Swapping side chains on a nanobody against a Fusarium Kp4 domain protein

The starting design was a 124-residue nanobody set against a killer toxin Kp4 domain-containing protein from Fusarium, with all three CDR loops and part of the framework touching the target. None of these binders was made or tested, so structures and binding effects alike are computed.

Target: MQITTIVATALLAAGQAVAGINCKGSSQCAGGINGAYLSSLVNLAQYVDPNRWYKNGEHIVCADRLCAFLQNTGGMPGSSIRPLLRELENHGCNKCGSIPVFFPDDNDEKSHGILTANYVLNPKCSWAVC

Starting nanobody: QVQLQESGGGLVQAGESLRLSCAASGGTSSIYIMGWFRQAPGKEREFVASISVSGGSTYAMDFVKGRFTISRDNSKNTLYLQMNSLKPEDTAVYYCAAVTGRGNRYPGPGFIYWGQGTQVTVSS

The predicted pose of the binder on its target:
């Protein structure tokens, strides 16, 4: 009885964690991105200012036509970007993918949004922090 | 869980100064960045400035650079925004935000906590 509240809350959170990371993206992810991978974005993200705040849709780092940006969030600080991109890479995503911004503690994308790495037609920067 | 309370807003004339405060309480040992945001009527909330808890490095948006200074008193868990040379365009509700870490297990964003806001009105 003493564990019912805590265990029940943890089980509900664990159920939501299963719907966390995906490696989906534009149909252009395979053929439209040349020479860049998630590892490229992870490397570039070491140069993101940890204190700068990014809003939805703002390109954070780009390599070729592969960019990282936020969707459906309240914004995130620069310090959050590289850890999330590393989680995408560690999951096994090659170029494109999406991760809840509060992964793994709260994977409710609808409430909190995602960080995505995806194909963009017009990147704001080239092999750099934007 | 972190709770944030802003204070120091008010009505001032253009060219004057205000200092905003944000007191943090609850679970504050996990905060690693704090920041100020503002929202004018009918506009989206926009980032103003932030400061790292460790080391005290700062970032401020160009539209306030040279006029606004962010600082923090670690001993009081209090964030400040010194706003000088205020313009009518600075009129907004100002919000404090805090970002918590996930401890030593995996460094990541954790959660973002918001205050309720304090009104700043700059008349010409």
């Amino acid at each position: 009885m003493q564990i019912t509240t805590i265990v029940a809350t943890a089980l509900l959170a664990a159920g939501q964690a299963v719907a966390g990371i995906n490696c989906k993206g534009s149909s252009q992810c395979a053929g439209g991105i040349n020479g860049a991978y998630l590892s490229s974005l992870v490397n570039l993200a070491q140069y993101v200012d940890p204190n700068r705040w990014y809003k939805n849709g703002e390109h954070i780092v780009c390599a070729d036509r592969l960019c990282a940006f936020l969707q459906n969030t309240g914004g995130m600080p620069g310090s959050s970007i590289r850890p999330l991109l590393r989680e995408l890479e560690n999951h096994g995503c090659n170029k494109c993918g999406s991760i809840p911004v509060f992964f793994p503690d709260d994977n409710d994308e609808k409430s909190h949004g995602i960080l995505t790495a995806n194909y963009v037609l017009n990147p704001k920067c080239s092999w750099a922090v934007c | 869980q972190v709770q944030l309370q802003e204070s120091g807003g008010g009505l001032v004339q253009a060219g004057e100064s205000l200092r905003l405060s944000c007191a943090a309480s609850g679970g504050t040992s996990s905060i690693y960045i704090m920041g100020w945001f503002r929202q004018a009527p009918g506009k989206e909330r926009e980032f103003v400035a932030s400061i790292s808890v460790s080391g005290g490095s700062t970032y401020a948006m160009d539209f306030v650079k040279g006029r606004f200074t962010i600082s923090r008193d670690n001993s009081k868990n209090t964030l400040y925004l010194q706003m000088n040379s205020l313009k009518p365009e600075d009129t907004a509700v100002y919000y404090c935000a805090a970002v918590t870490g996930r401890g030593n297990r995996y460094p990541g964003p954790g959660f973002i906590y918001w205050g309720q806001g304090t009104q700043v009105t700059v008349s010409s």

Numbering is sequential along each chain, with no antibody scheme. The binder's CDR2 lay along the target loop from Asp49 to Arg52, while its Phe37, Phe47, Val99 and Ile112 gathered around target Trp53. CDR1 met target Pro77 and Ser80, and CDR3 spread over the neighboring helix and the loop containing target Phe102. Each round altered the parent sequence, meaning the best design so far.

The first swap was Ser57Asn in CDR2, where serine hydrogen-bonded to target Asn51 through both backbone and side chain. The variant was predicted to bind about as before, and the parent stayed. Asn57 kept only the backbone bond, suggesting that the serine hydroxyl was replaceable.

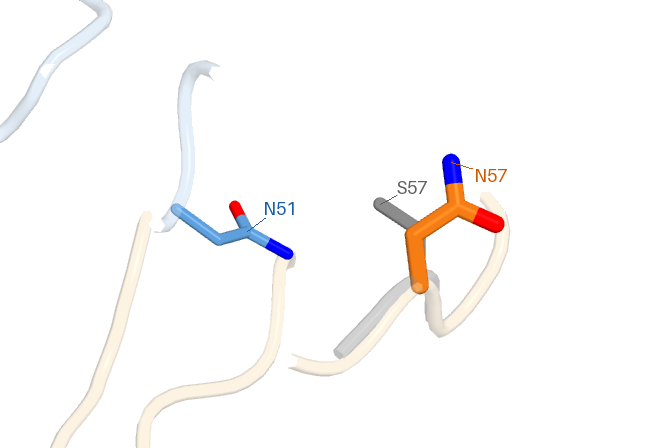
Ser57Asn beside target Asn51, with the old side chain gray, the new one orange and target residues blue. Throughout, dashed lines are the polar contacts of just the one model drawn; the text counts only contacts that most of the models share.

Ser57Tyr + Tyr106Leu changed the same serine and a CDR3 tyrosine resting on target Glu87. Predicted association was disfavored relative to the parent. Tyr57 kept the backbone bond, Leu106 found no steady partner, and binder Pro109 left target Met76 and Ser80. A loosened CDR3 may have been the cost, though neither swap was isolated.

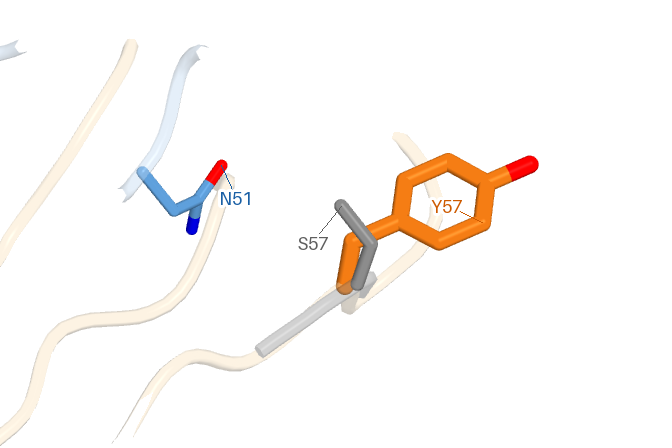
Ser57Tyr beside target Asn51.

Ser52Gln lengthened another CDR2 serine that hydrogen-bonded to target Asn51. Predicted binding deteriorated sharply. No reliable pose emerged, but glutamine may have been too long for this spot.

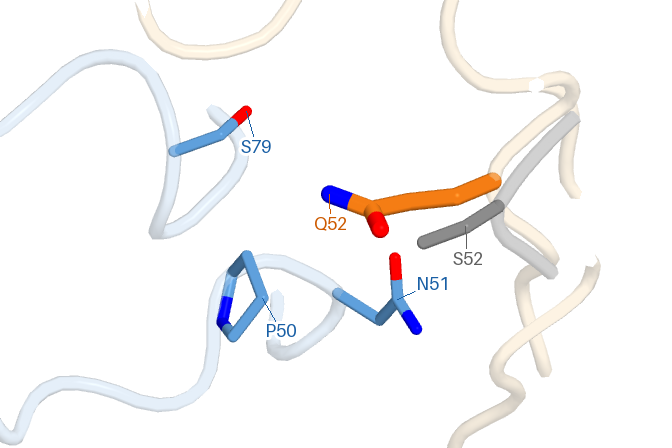
Ser52Gln with target Pro50, Asn51 and Ser79.

Thr58Asn + Pro107Leu replaced residues that only grazed target Asn51 and Pro83, respectively. The binder was predicted to bind more loosely. Asn58 remained marginal and Leu107 made no lasting contact, while binder Ser52 lost its hydrogen bond and Tyr106 left target Glu87. Either swap could have disturbed its loop.

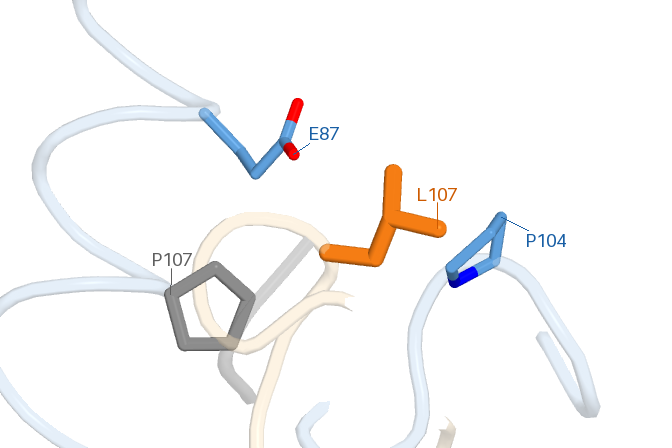
Pro107Leu near target Glu87 and Pro104, with the old binder overlaid on the new pose.

Tyr59Glu replaced a CDR2 ring that lay against target Asp49, Asn51 and Arg52. Modelled association was strongly disfavored, and the pose was uncertain. Glutamate might have paired with the arginine, but it lacks a broad packing face and brings negative charge near the aspartate.

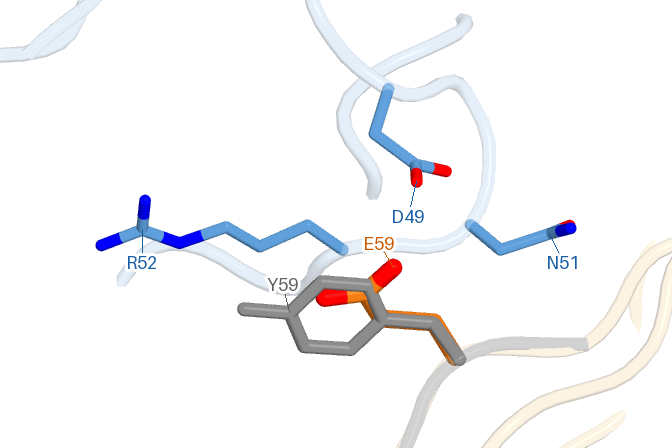
Tyr59Glu with target Asp49, Asn51 and Arg52, overlaid on the earlier pose.

Tyr59Leu put an uncharged, branched side chain in place of that ring. Predicted binding again fell steeply, with no dependable pose. Charge alone therefore could not explain the position's sensitivity, and hydrophobicity seemed insufficient.

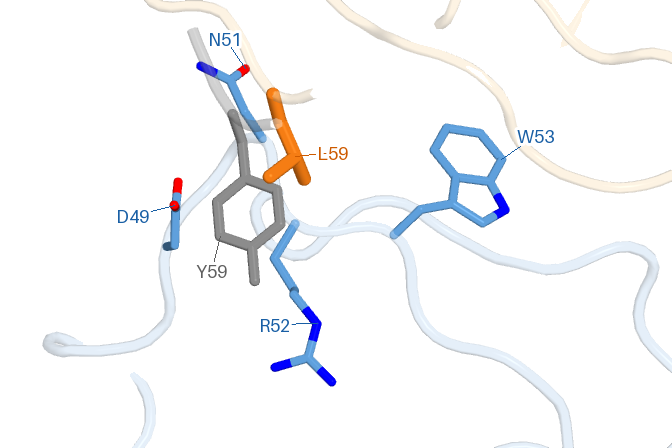
Tyr59Leu with target Asp49, Asn51, Arg52 and Trp53.

Tyr59Asp offered the same target loop a short acid. The binder was expected to bind far more loosely and could not be placed with confidence. Together, these swaps suggested that the loop suited tyrosine's flat ring, which can lie against arginine and amide groups.

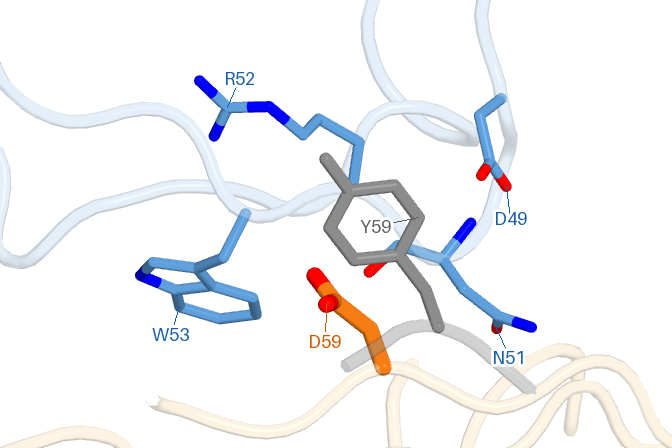
Tyr59Asp with target Asp49, Asn51, Arg52 and Trp53.

Ser57Ile + Pro109Gly changed the serine bonded to target Asn51 and a CDR3 proline nestled against target Met76, Ser80 and Leu84. Predicted association was heavily disfavored, and no clear pose formed. Glycine gives up proline's packing surface and stiffness, a plausible cost, but the isoleucine could also have contributed.

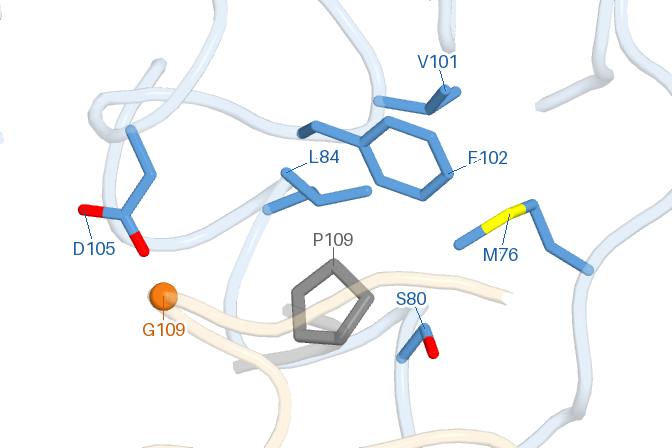
Pro109Gly with target Met76, Ser80, Leu84 and Phe102, overlaid on the earlier pose.

Gly55Asp + Tyr106Gly altered a CDR2 glycine without steady contacts and the tyrosine on target Glu87. Predicted binding improved, and this variant became the parent. Neither new residue held the target, yet binder Arg105 gained a salt bridge to target Asp105, Pro107 settled on target Pro83, and Ile33 reached target Asn51. Binder Ser52 lost its hydrogen bond. Glycine may have let CDR3 rearrange, but the credit belonged to the pair.

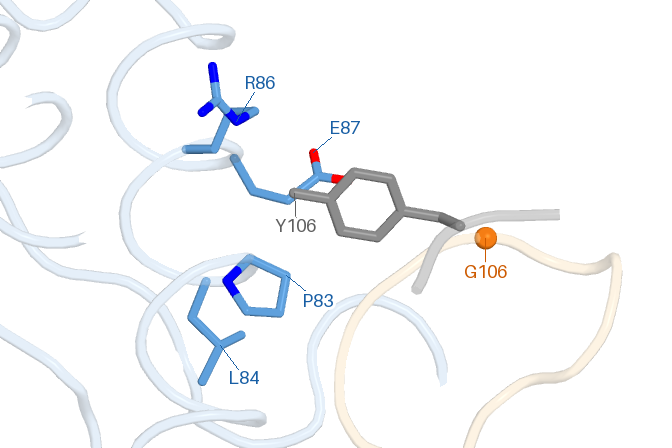
Tyr106Gly with target Pro83, Leu84, Arg86 and Glu87.

Ile33Leu reshaped a CDR1 side chain touching target Asn51 and Pro77. The binder was predicted to bind tighter, and the swap was carried forward. Leucine kept both partners, while binder Tyr32 moved its hydrogen bond from target Ser80 to Ser79 and packed there, and binder Pro109 left target Phe102. Branching farther from the backbone may have eased the fit.

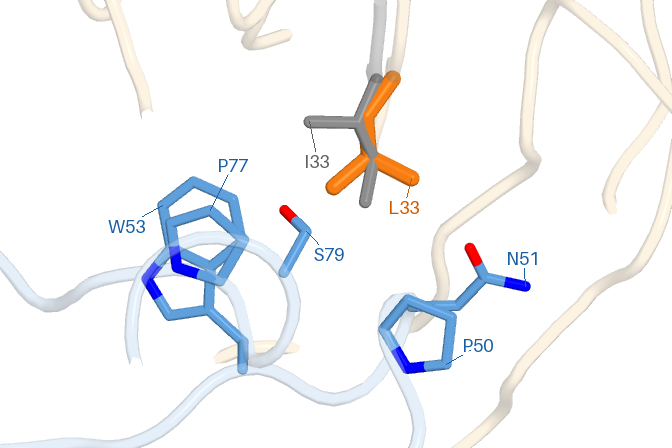
Ile33Leu with target Pro50, Asn51, Trp53, Pro77 and Ser79.

Arg105Ser removed the CDR3 arginine paired with target Asp105. Computed association was strongly disfavored relative to the parent. Serine made no steady contact, probably because it had neither the reach nor the charge for that salt bridge.

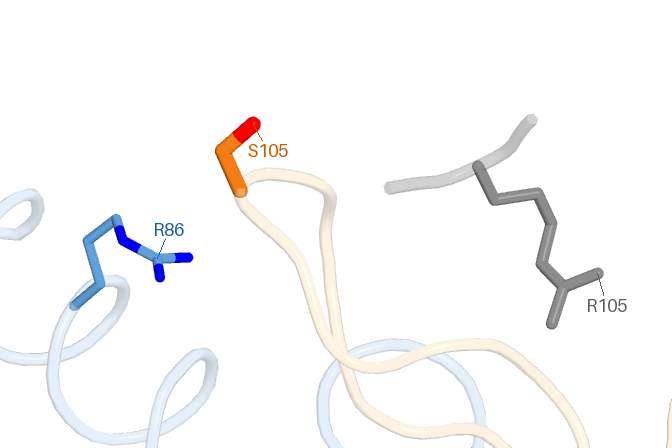
Arg105Ser near target Arg86, with the old binder overlaid on the new pose.

Tyr59His + Arg105Glu changed the ring on the target's Asp49 to Arg52 loop and reversed the charge facing target Asp105. Predicted binding deteriorated greatly. His59 hydrogen-bonded to target Asp49 and still lay against Asn51 and Arg52, but Glu105 had no partner and binder Pro109 left target Met76. Losing the arginine could account for the result, so histidine's own effect remained unknown.

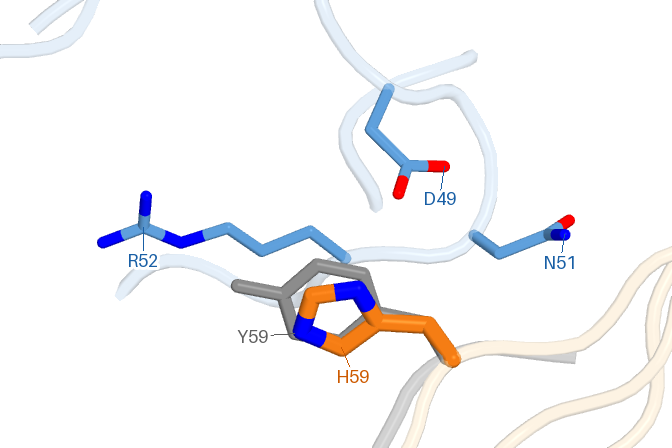
Tyr59His with target Asp49, Asn51 and Arg52.

Ser50Arg + Ile112Met replaced a CDR2 serine bonded to the backbone of target Asn51 and a CDR3 isoleucine against target Trp53, Met76 and Phe102. The binder was expected to bind much more loosely, with no trustworthy pose. Arginine may have crowded a close polar contact, or flexible methionine may have filled the hydrophobic patch less well.

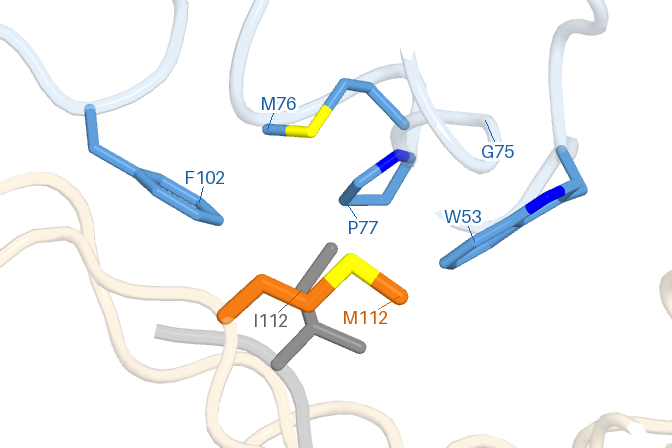
Ile112Met with target Trp53, Gly75, Met76, Pro77 and Phe102.

Gly110Tyr added a ring where CDR3 had only brushed target Phe102. Predicted association was favored, making this the new parent. Tyr110 packed against target Met76, Pro77, Val101 and Phe102 and hydrogen-bonded to the backbone of target Gly75. The pose shifted, bringing binder Phe47, Asn104 and Pro107 onto target Arg52, Ser79 and Glu87, respectively, while binder Tyr32 left Ser79 and Val99 left Pro77. Tyrosine probably suited this site by covering nonpolar surface while satisfying a polar backbone group.

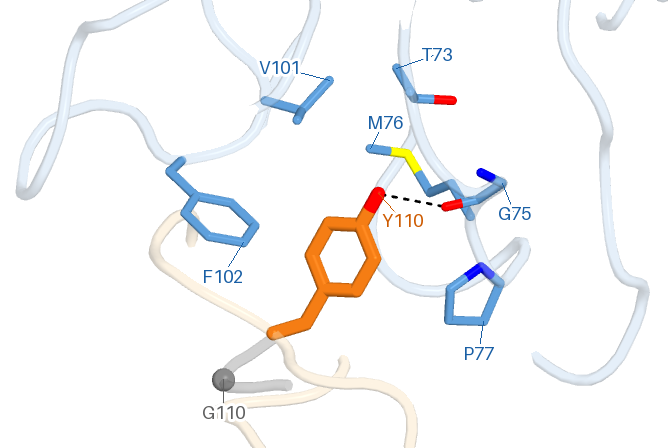
Gly110Tyr with target Gly75, Met76, Pro77, Val101 and Phe102, with the old binder overlaid on the new pose.

Ser52Pro changed a serine that by now hardly reached target Asn51. Predicted binding dropped sharply. Proline packed on that asparagine, but binder Phe47 lost target Arg52. With glutamine also disfavored, this position seemed to need a small residue that left the CDR2 backbone undistorted.

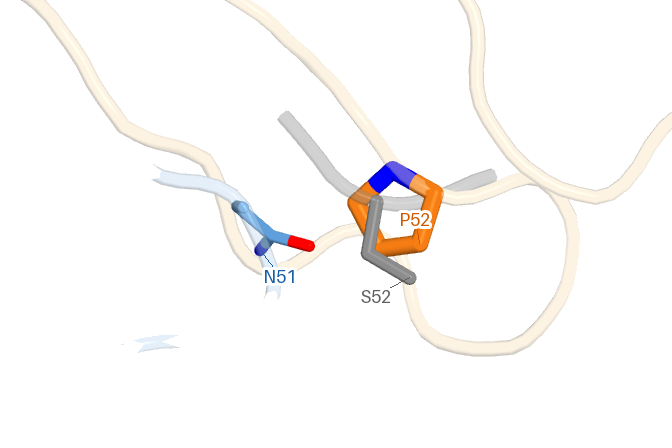
Ser52Pro beside target Asn51.

Ser50His + Tyr59Trp enlarged both the serine bonded to the target's Asn51 backbone and the ring beside it. The binder was predicted to bind far more loosely. It took a different pose, with His50 bonding to and packing on target Tyr47, and Trp59 against target Ser40, Asn43, Leu44 and Trp127. The added bulk probably did not fit the original site.

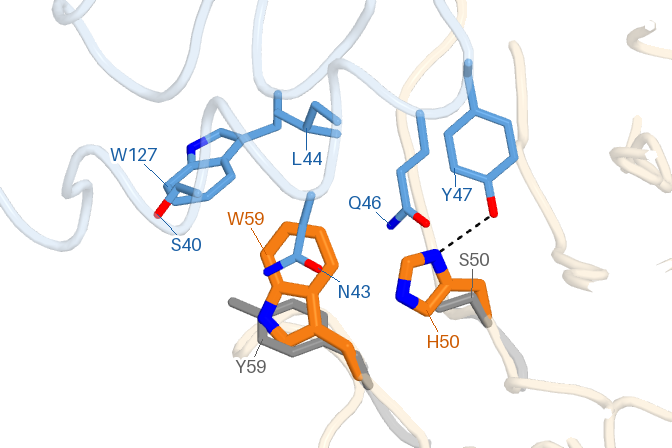
Ser50His + Tyr59Trp with target Ser40, Asn43, Leu44, Tyr47 and Trp127, with the old binder overlaid on the new pose.

The best design carried Ile33Leu + Gly55Asp + Tyr106Gly + Gly110Tyr. It was predicted to bind far better than the start, with a confidently modelled interface.

Final nanobody: QVQLQESGGGLVQAGESLRLSCAASGGTSSIYLMGWFRQAPGKEREFVASISVSDGSTYAMDFVKGRFTISRDNSKNTLYLQMNSLKPEDTAVYYCAAVTGRGNRGPGPYFIYWGQGTQVTVSS

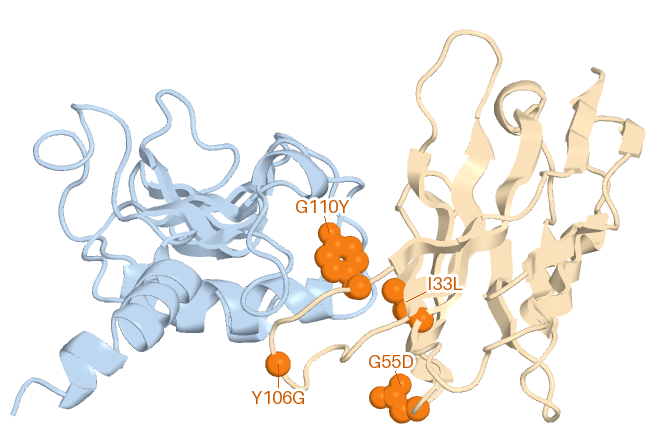
The final complex, with the target pale blue, the binder pale orange and the changed side chains as orange spheres.

Against this target, the predictions favor small serines at binder positions 50 and 52, serine or asparagine at 57, and tyrosine at 59, all along the target's Asn51 loop. They favor hydrophobic cover for target Trp53 from binder Phe37, Phe47, Val99 and Ile112, with Leu33 against target Pro77. The patch around target Met76 and Phe102 suits an aromatic ring with a hydroxyl at binder position 110, flanked by Pro109 and Phe111.

They also favor positive charge in CDR3 near target Asp105. Binder Arg105 mattered when swapped, although Arg102 made that salt bridge in the final model, where framework Glu44 also paired with target Lys55. The changes to avoid, by these predictions, are acids or leucine at binder position 59, glutamine or proline at 52, and loss of Arg105. Bulk at 50 and removal of the prolines at 107 or 109 also look risky, though these were tried only alongside other swaps.